# Mutations of a nanobody against holo-[acyl-carrier-protein] synthase

The target was bacterial holo-[acyl-carrier-protein] synthase: MIKSGLSIVETKEIETLKPLEKFFTKSEIEESKRKIQSLAGKLAGKKSFLIAAGINNVDILNKIEIKKRSSGKPYIKINDFSIKKNLEEKCISISISHIEKFAVAFCLIYDKKETGIP

The starting nanobody, numbered sequentially like the target, was: QVQLVESGGRLVQTGGSLRLSCAASGDTFSILVTGWFRQAPGKEREFVAAIAWIGGIPYYADSVAGRFTISRDNAKNTVALQMNSLKPEDTAIYYCAALARGRGDRPFFYWGQGTQVTVSS

This is the structural model for those sequences.
């Protein structure tokens, strides 16, 4: 079974998120240097993951983190034990892009034995 | 490497209906999401609707939810936007857009040239 989620975040929305620590990890805030474009990408990525995972609880946004591999490709680090255990046999693919005043993210969650996923 | 061609924009009366179509060609296996943005005169471009290539889950802006329906036909690589109960506020150039993986797995947006929708009083 392949699950997907799409999130579109207007970059100005970041200005209304207070305190930032409710929505981002300390590492995310430091890495972004509090820039709204970078934070919007991280928020879009995390929201796309919640949608794909079927998680309605947004209070965990600061317990999941968008990180980058050495290639620059984003991935999600899950710091919540329950979610991490429920998804331990799944692959998670996150794509993040920016266009004008929006950050757009798309997440796929699929079994490790799936093939042909982009 | 993805080309998008819109069609169907025209003048319609308030309360009317219109169907837009977007045909994708090129590296269509790389497409993750296809959808629509619009830009009204003097305003910034805004999101309208999108549909995931895998799973087919649609997404709508609040301003069009319940009035517009997005659908896709994978066999024809087309995405359609059915627009009902049109209002003068829906007047805009409608752009088809696709989020696709480019070379090196980096996501990239592709845009069509746009199609004009005009809703008269």
């Amino acid at each position: 079974m392949i699950k997907s989620g799409l999130s579109i975040v207007e970059t100005k929305e970041i200005e209304t998120l207070k305190p930032l620590e409710k929505f981002f990890t300390k590492s995310e805030i430091e890495e972004s240097k509090r820039k709204i474009q970078s934070l919007a990408g991280k928020l879009a990525g995390k929201k796309s993951f919640l949608i794909a995972a079927g998680i309605n609880n947004v209070d965990i946004l600061n317990k999941i983190e968008i990180k980058k591999r050495s290639s620059g490709k984003p991935y999600i680090k899950i710091n919540d034990f329950s979610i991490k255990k429920n998804l331990e046999e799944k692959c998670i693919s996150i794509s993040i892009s920016h266009i004008e005043k929006f950050a757009v993210a798309f997440c796929l969650i699929y079994d490790k034995k799936e093939t042909g996923i982009p | 490497q993805v080309q998008l061609v819109e069609s169907g924009g025209r003048l319609v009366q308030t309360g009317g209906s219109l169907r837009l179509s977007c045909a994708a060609s090129g590296d269509t296996f790389s497409i993750l999401v296809t959808g629509w943005f619009r830009q009204a005169p003097g305003k910034e471009r805004e999101f309208v609707a999108a549909i995931a290539w895998i799973g087919g889950i649609p997404y709508y802006a609040d301003s069009v939810a319940g009035r517009f329906t997005i659908s896709r036909d994978n066999a024809k690589n087309t995405v359609a936007l059915q627009m009902n109960s049109l209002k003068p506020e829906d007047t805009a150039i409608y752009y088809c857009a696709a989020l696709a993986r480019g070379r090196g797995d980096r996501p990239f947006f592709y845009w069509g040239q746009g199609t004009q929708v005009t809703v008269s009083s």

All structures and changes in binding described here were computed, not measured.

1. The first mutant examined was A52T/Y59W/R106K, and its predicted binding was diminished relative to the starting design. In CDR2, A52 had rested against target F106, while Y59 lay along target G5 and L6 and hydrogen-bonded to the L6 backbone. R106 in CDR3 had only grazed target S71. The mutant could not be placed reliably. Larger CDR2 side chains may have crowded the target's strands, but no single mutation could be blamed.

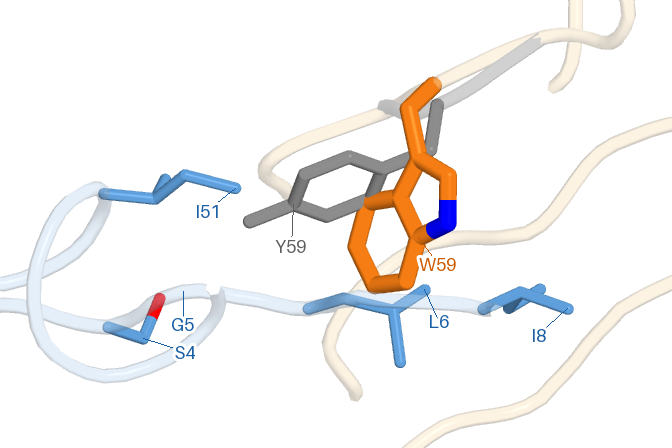
Y59W laid onto the earlier design's pose near target S4, G5, L6, I8 and I51, with the old side chain gray, the new one orange and target residues blue. Here and below, any dashes link polar atoms that lie close in one sampled model; only those that persist from model to model count as bonds in the text.

2. V33K/P107V was classed as reducing predicted affinity. V33 in CDR1 had sat against target L6 and F106, and P107 in CDR3 against target S95 and S97. No dependable pose emerged. Burying a charged lysine between leucine and phenylalanine would be costly, although the valine at 107 may also have contributed.

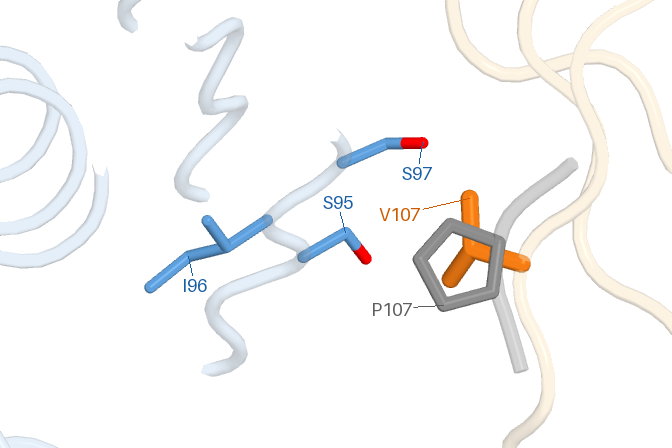
P107V laid onto the earlier design's pose, with target S95, I96 and S97.

3. With L32F, modelled binding deteriorated against the incumbent, still the starting design. This CDR1 leucine had contacted target F106, and the mutant's position on the target was uncertain. Since both side chains are hydrophobic, the larger, rigid ring was presumably a poor fit in shape.

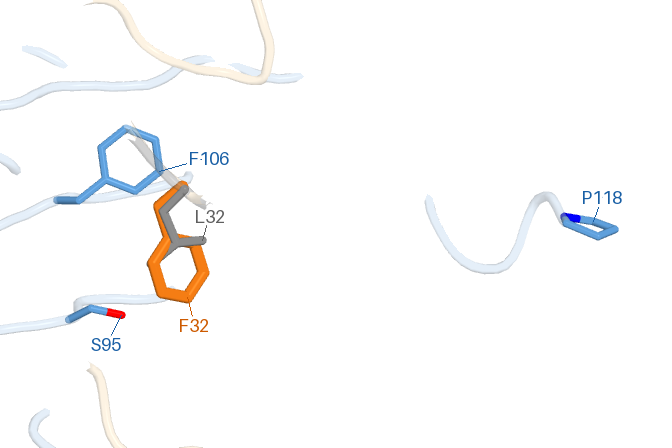
L32F with target S95, F106 and P118.

4. In the A52W/R101Y/P107Y mutant, the predicted interaction was weakened. Aromatic rings replaced the alanine against target F106, the proline over target S95 and S97, and a CDR3 arginine that hydrogen-bonded to target S93. Removing that arginine's charge near target K73 might have relieved repulsion, but no convincing pose was obtained. The combined bulk may have been excessive for a surface formed by strands.

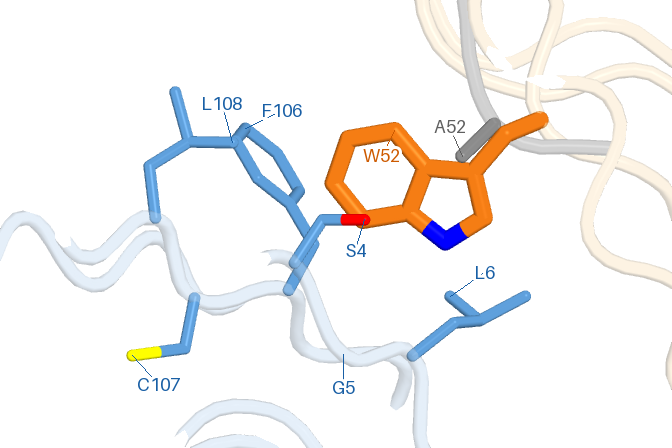
A52W with target S4, G5, L6, F106, C107 and L108.

5. The binder with P107S was predicted to outbind the incumbent by a large margin, and replaced it. Where proline had leaned on target S95 and S97, serine formed a backbone hydrogen bond to S97. Proline lacks an amide hydrogen and restricts the chain, so serine probably let CDR3 settle against this strand. The earlier valine and tyrosine also had that hydrogen, but were larger and came with other mutations. The gain came despite looser contact between binder R45 and target E100 and loss of the bond from binder Y59 to target L6.

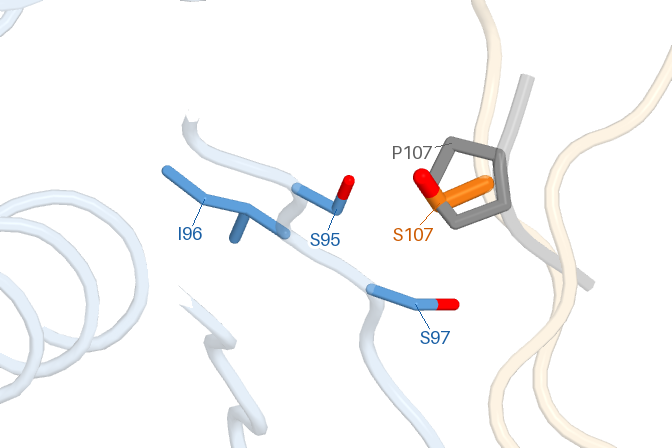
P107S with target S95, I96 and S97.

6. F109W was examined next, and it diminished computed binding. Both CDR3 rings covered target I99 and V104, and a hydrogen bond to target S97 remained, though no longer through the binder's backbone. Framework F37, R45 and F47 gained contact with target I99, E100 and F102, respectively. In CDR2, however, I54 left target I2, and Y59 lost its contact with target G5 and its hydrogen bond to S4. The larger indole may have shifted the binder at the expense of CDR2.

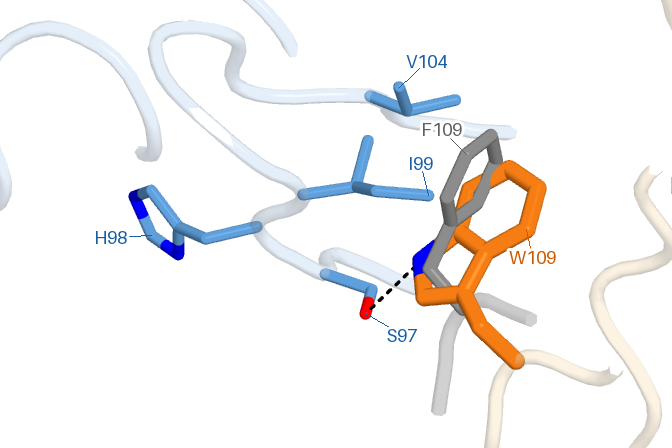
F109W with target S97, H98, I99 and V104.

7. R101K/D105E/F109W was judged to lower predicted affinity. Lysine gave up the arginine's hydrogen bonds to target S93, S95 and the P118 backbone while keeping a positive charge near target K73. Glutamate at 105 in CDR3 reproduced the aspartate's contacts with target S71 and K73. W109 added a bond to the target H98 backbone, and binder I54 one to target S4, but the CDR2 losses seen with F109W alone recurred.

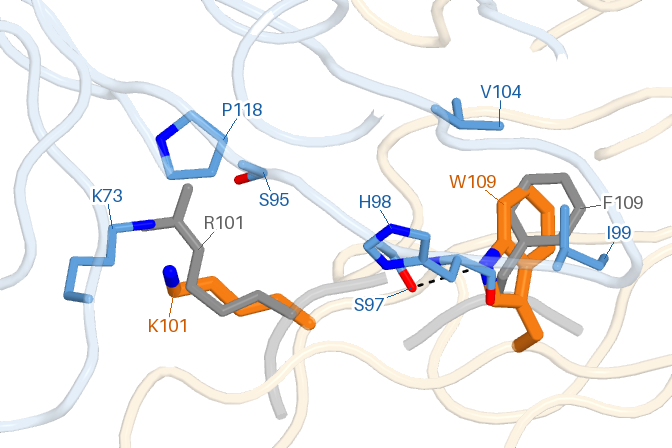
F109W and R101K with target K73, S95, S97, H98, I99, V104 and P118.

8. For D105E/F109W, modelled binding also fell below the incumbent's. Binder R101 was retained, E105 behaved like the aspartate, and W109 again bonded to target S97 and H98. CDR2 once more lost contacts with target I2, S4 and G5. This pointed to the tryptophan as the shared liability in this background.

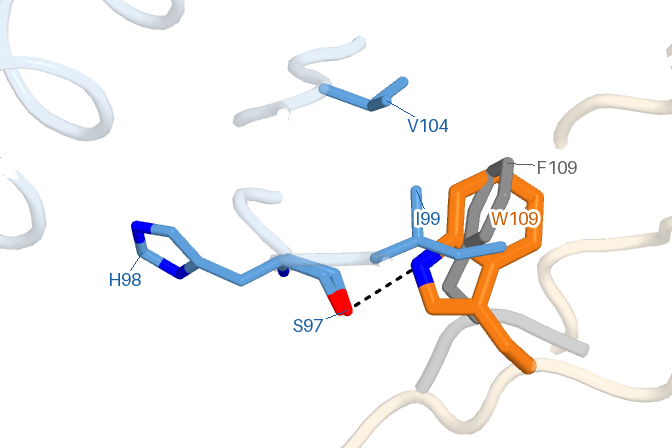
F109W with target S97, H98, I99 and V104.

9. In the I57P/L99M/F109W mutant, the predicted interaction was strengthened, and all three mutations were carried forward. In CDR3, L99 had only skimmed target S95, S97 and F106, whereas flexible methionine lay firmly against S97 and V104, which W109 also contacted. P57 in CDR2 lightly brushed target S4 and L6, where isoleucine had brushed S4. Binder Y59 again lost target S4 and G5. Because F109W alone had been unfavorable, the gain apparently required methionine, proline or both, perhaps through better filling beside the indole or a stiffer CDR2.

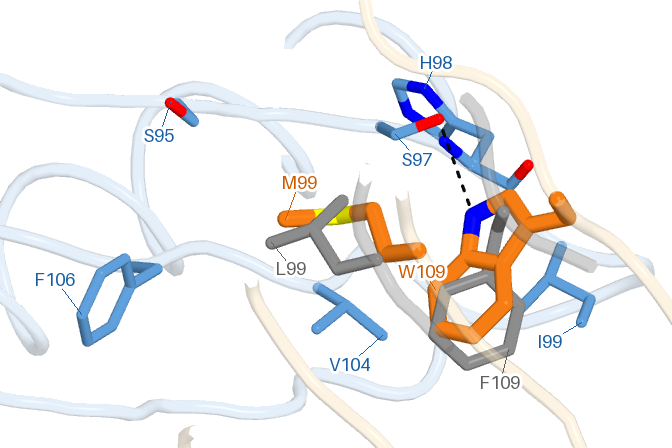
F109W and L99M with target S95, S97, H98, I99, V104 and F106.

10. The binder with W53R/Y59L was expected to outbind the incumbent and took its place. In CDR2, W53 had made no lasting contact, and arginine only just reached target P118. Leucine preserved the tyrosine's contacts with target L6, S7 and I8, without its hydrogen bond to the I8 backbone. Binder I54 and G56 gained backbone hydrogen bonds to target S4, and I54 moved from target F106 to P118. A reseated CDR2 could explain the improvement, although the two mutations were not separated.

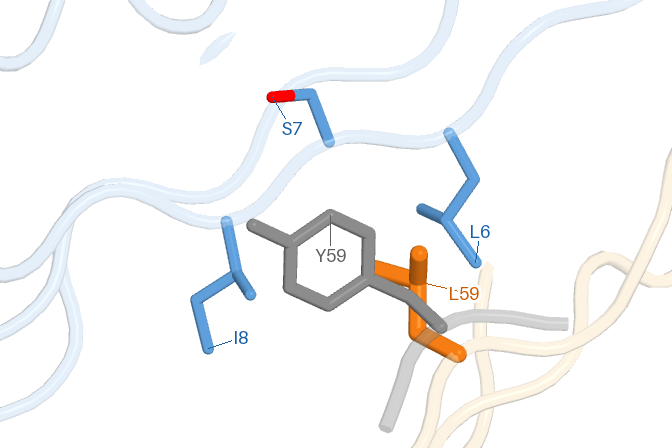
Y59L with target L6, S7 and I8.

11. When L59D/R101K/D105E was examined, predicted binding was essentially unaffected, and the incumbent stayed. Aspartate lost the leucine's contacts with target L6 and S7 but still touched I8 and hydrogen-bonded to its backbone, possibly an even trade. Lysine lost the arginine's hold on target P118, and E105 lay against target S71 and K73. The backbone bond from binder S107 to target S97 also disappeared, so it was apparently dispensable by this stage.

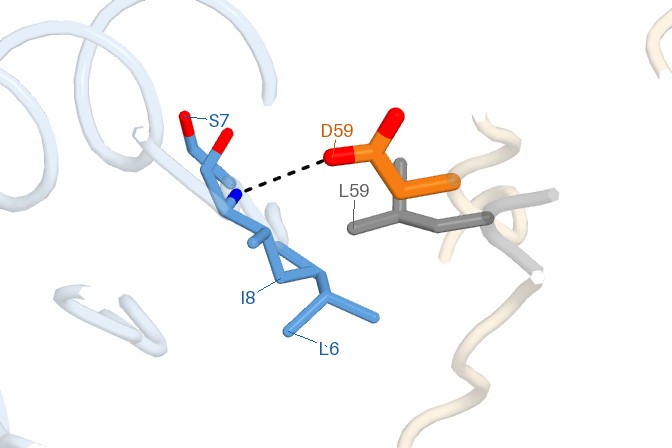
L59D with target L6, S7 and I8.

12. L59Y/G104N/W109V was classed as reducing predicted affinity. Tyrosine restored the bond to the target I8 backbone, while asparagine in CDR3 lost the glycine's faint contact with target S71. Valine still touched target I99 but lacked the tryptophan's contact with V104 and its hydrogen bond to S97. That smaller footprint was a plausible cause, though the tyrosine or the loss of glycine's flexibility could have shared responsibility.

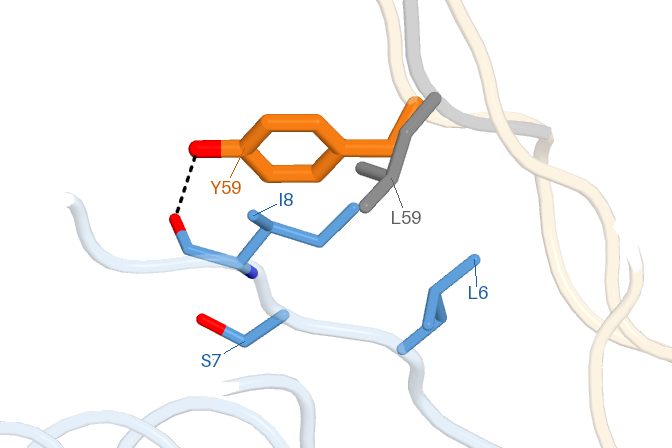
L59Y with target L6, S7 and I8.

13. With F29Y/A50V/R53G, computed binding held steady, and the mutant was not adopted. Position 29 in CDR1 stayed clear of the target. Valine at 50 in CDR2 firmed up a marginal contact with target L6, and glycine removed the arginine's slight contact with target P118. Elsewhere, binder I54 exchanged target S4 and P118 for F106, and binder R45 lost its salt bridge to target E100. Gains and losses may have cancelled, and arginine at 53 appeared inessential.

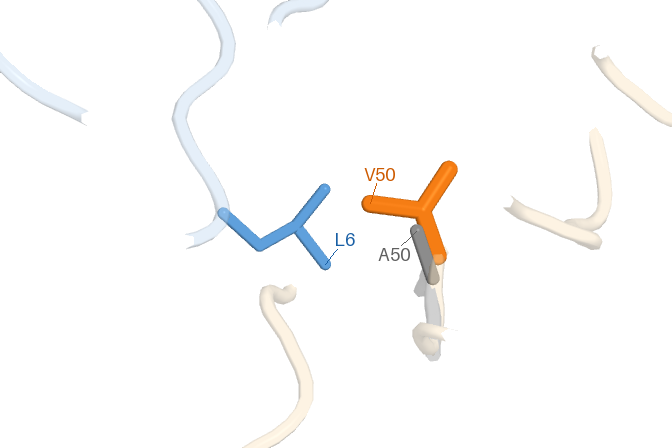
A50V with target L6.

14. In the D105E mutant, the predicted interaction was preserved, leaving the incumbent in place. The longer glutamate kept the contact with target K73 and added a salt bridge to it, while framework W111 reached target E100. Ion pairs exposed to water often contribute little, which may explain the lack of benefit.

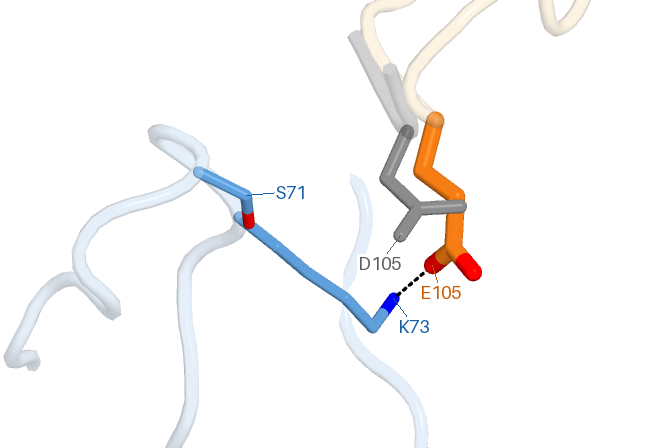
D105E with target S71 and K73.

15. The binder with L32V/R53F/F108Y matched the incumbent in predicted binding and was not retained. L32 by now only grazed target S95, F106 and P118, and valine grazed F106 alone. Phenylalanine at 53 and tyrosine at 108 in CDR3 remained at the fringes of target P118 and S97, respectively. Binder R101 gained a hydrogen bond to target S95 without evident benefit. These peripheral positions seemed tolerant of such changes.

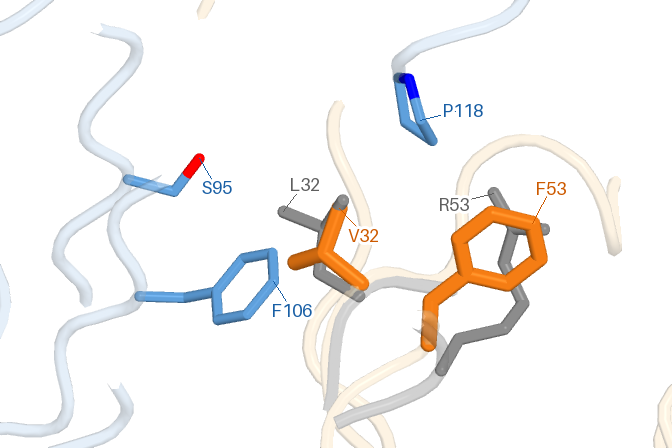
L32V and R53F with target S95, F106 and P118.

16. M99I/R101D/F108H was then examined, and modelled binding was greatly diminished. Branched isoleucine contacted target V104 in place of the methionine's S97. Aspartate lost the arginine's contact and hydrogen bond with target P118, and histidine lost the phenylalanine's light touch on target S97. Framework F37 and R45 also loosened from target I99 and E100. Since lysine at 101 had lost P118 harmlessly, charge reversal or a rearranged CDR3 seemed likelier causes, but neither was isolated.

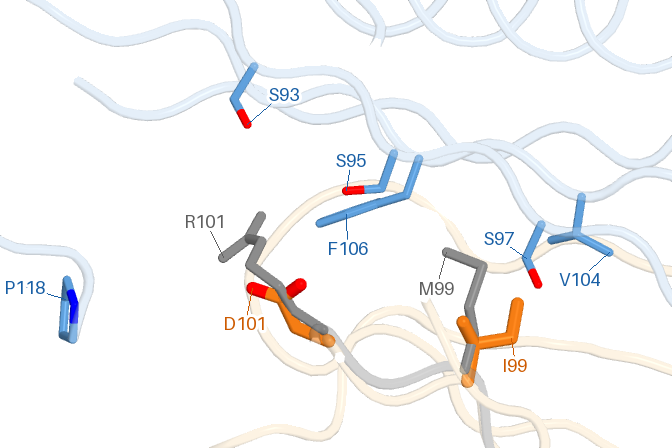
M99I and R101D with target S93, S95, S97, V104, F106 and P118.

17. L59D/D105E was judged neutral for predicted affinity, and the incumbent remained. Aspartate again traded contact with target L6 and S7 for a bond to the I8 backbone, E105 stayed against target K73, and binder S107 lost its bond to target S97. The outcome resembled that of mutant 11, which also carried R101K, suggesting that arginine and lysine served about equally at 101.

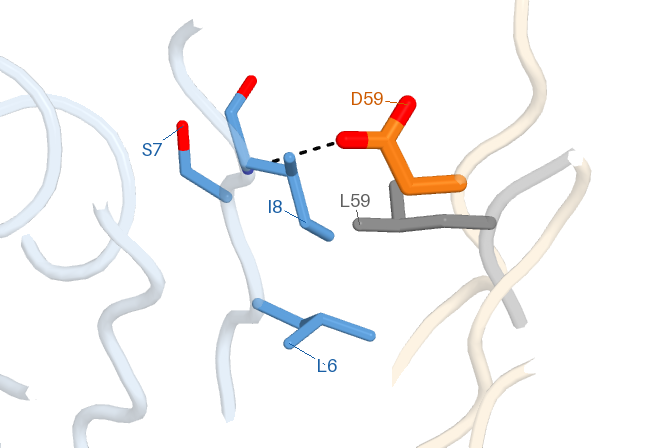
L59D with target L6, S7 and I8.

18. With A100V/D105E, expected binding held level with the incumbent's. Neither alanine nor valine at 100 in CDR3 engaged the target steadily. The salt bridge from E105 to target K73 and the contact of binder W111 with target E100 repeated those seen with D105E alone, so the valine appeared to add nothing.

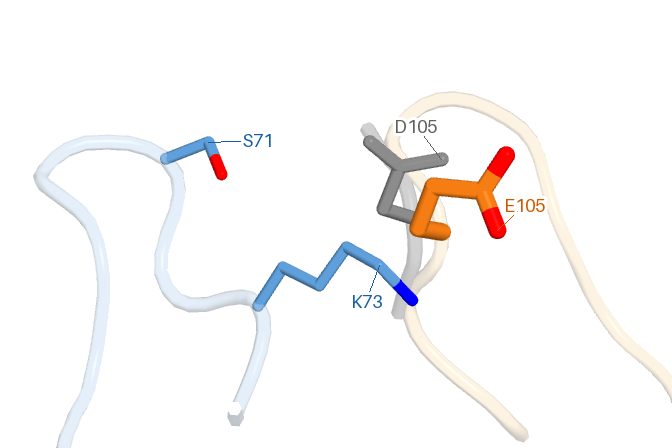
D105E with target S71 and K73.

The best design overall was mutant 10, carrying W53R/I57P/Y59L/L99M/P107S/F109W. It had a confidently modelled interface and was predicted to bind far better than the starting nanobody.

Its sequence was: QVQLVESGGRLVQTGGSLRLSCAASGDTFSILVTGWFRQAPGKEREFVAAIARIGGPPLYADSVAGRFTISRDNAKNTVALQMNSLKPEDTAIYYCAAMARGRGDRSFWYWGQGTQVTVSS

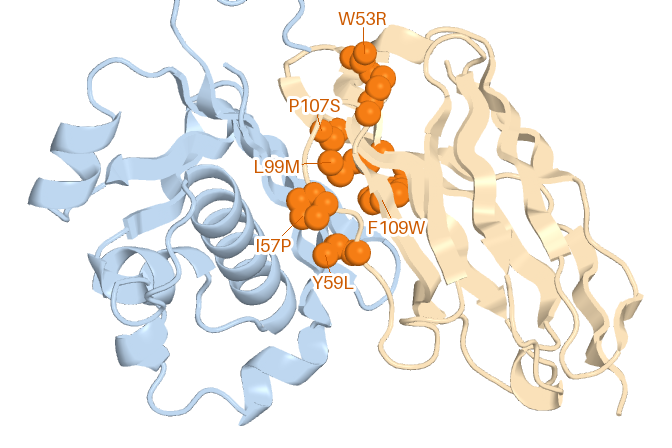
The final complex, with the target pale blue, the binder pale orange and side chains that differ from the start as orange spheres.

The predictions favored a binder that covered the hydrophobic residues of the target's strands and hydrogen-bonded to the serines beside them. Binder V33 and the small A52 met target F106, with V33 also on L6. Framework F37, F47 and W111 together covered target I8, I99 and F102, while E44 and R45 paired with target K101 and E100. These framework residues were never varied. The backbone of binder residues 54 to 56 bonded to target S4, and position 59 accepted leucine or aspartate beside target I8.

In CDR3, the clearest preference was for serine over proline at 107, facing target S97. Position 109 appeared to need an aromatic ring over target I99 and V104, with tryptophan favored only alongside M99 and P57. Either basic residue served at 101, and either acid at 105 beside target K73. The predictions argued against phenylalanine at 32 and, less certainly because they were tried only in combinations, against bulk at 52 or 107, lysine at 33, valine at 109 and the M99I/R101D/F108H set.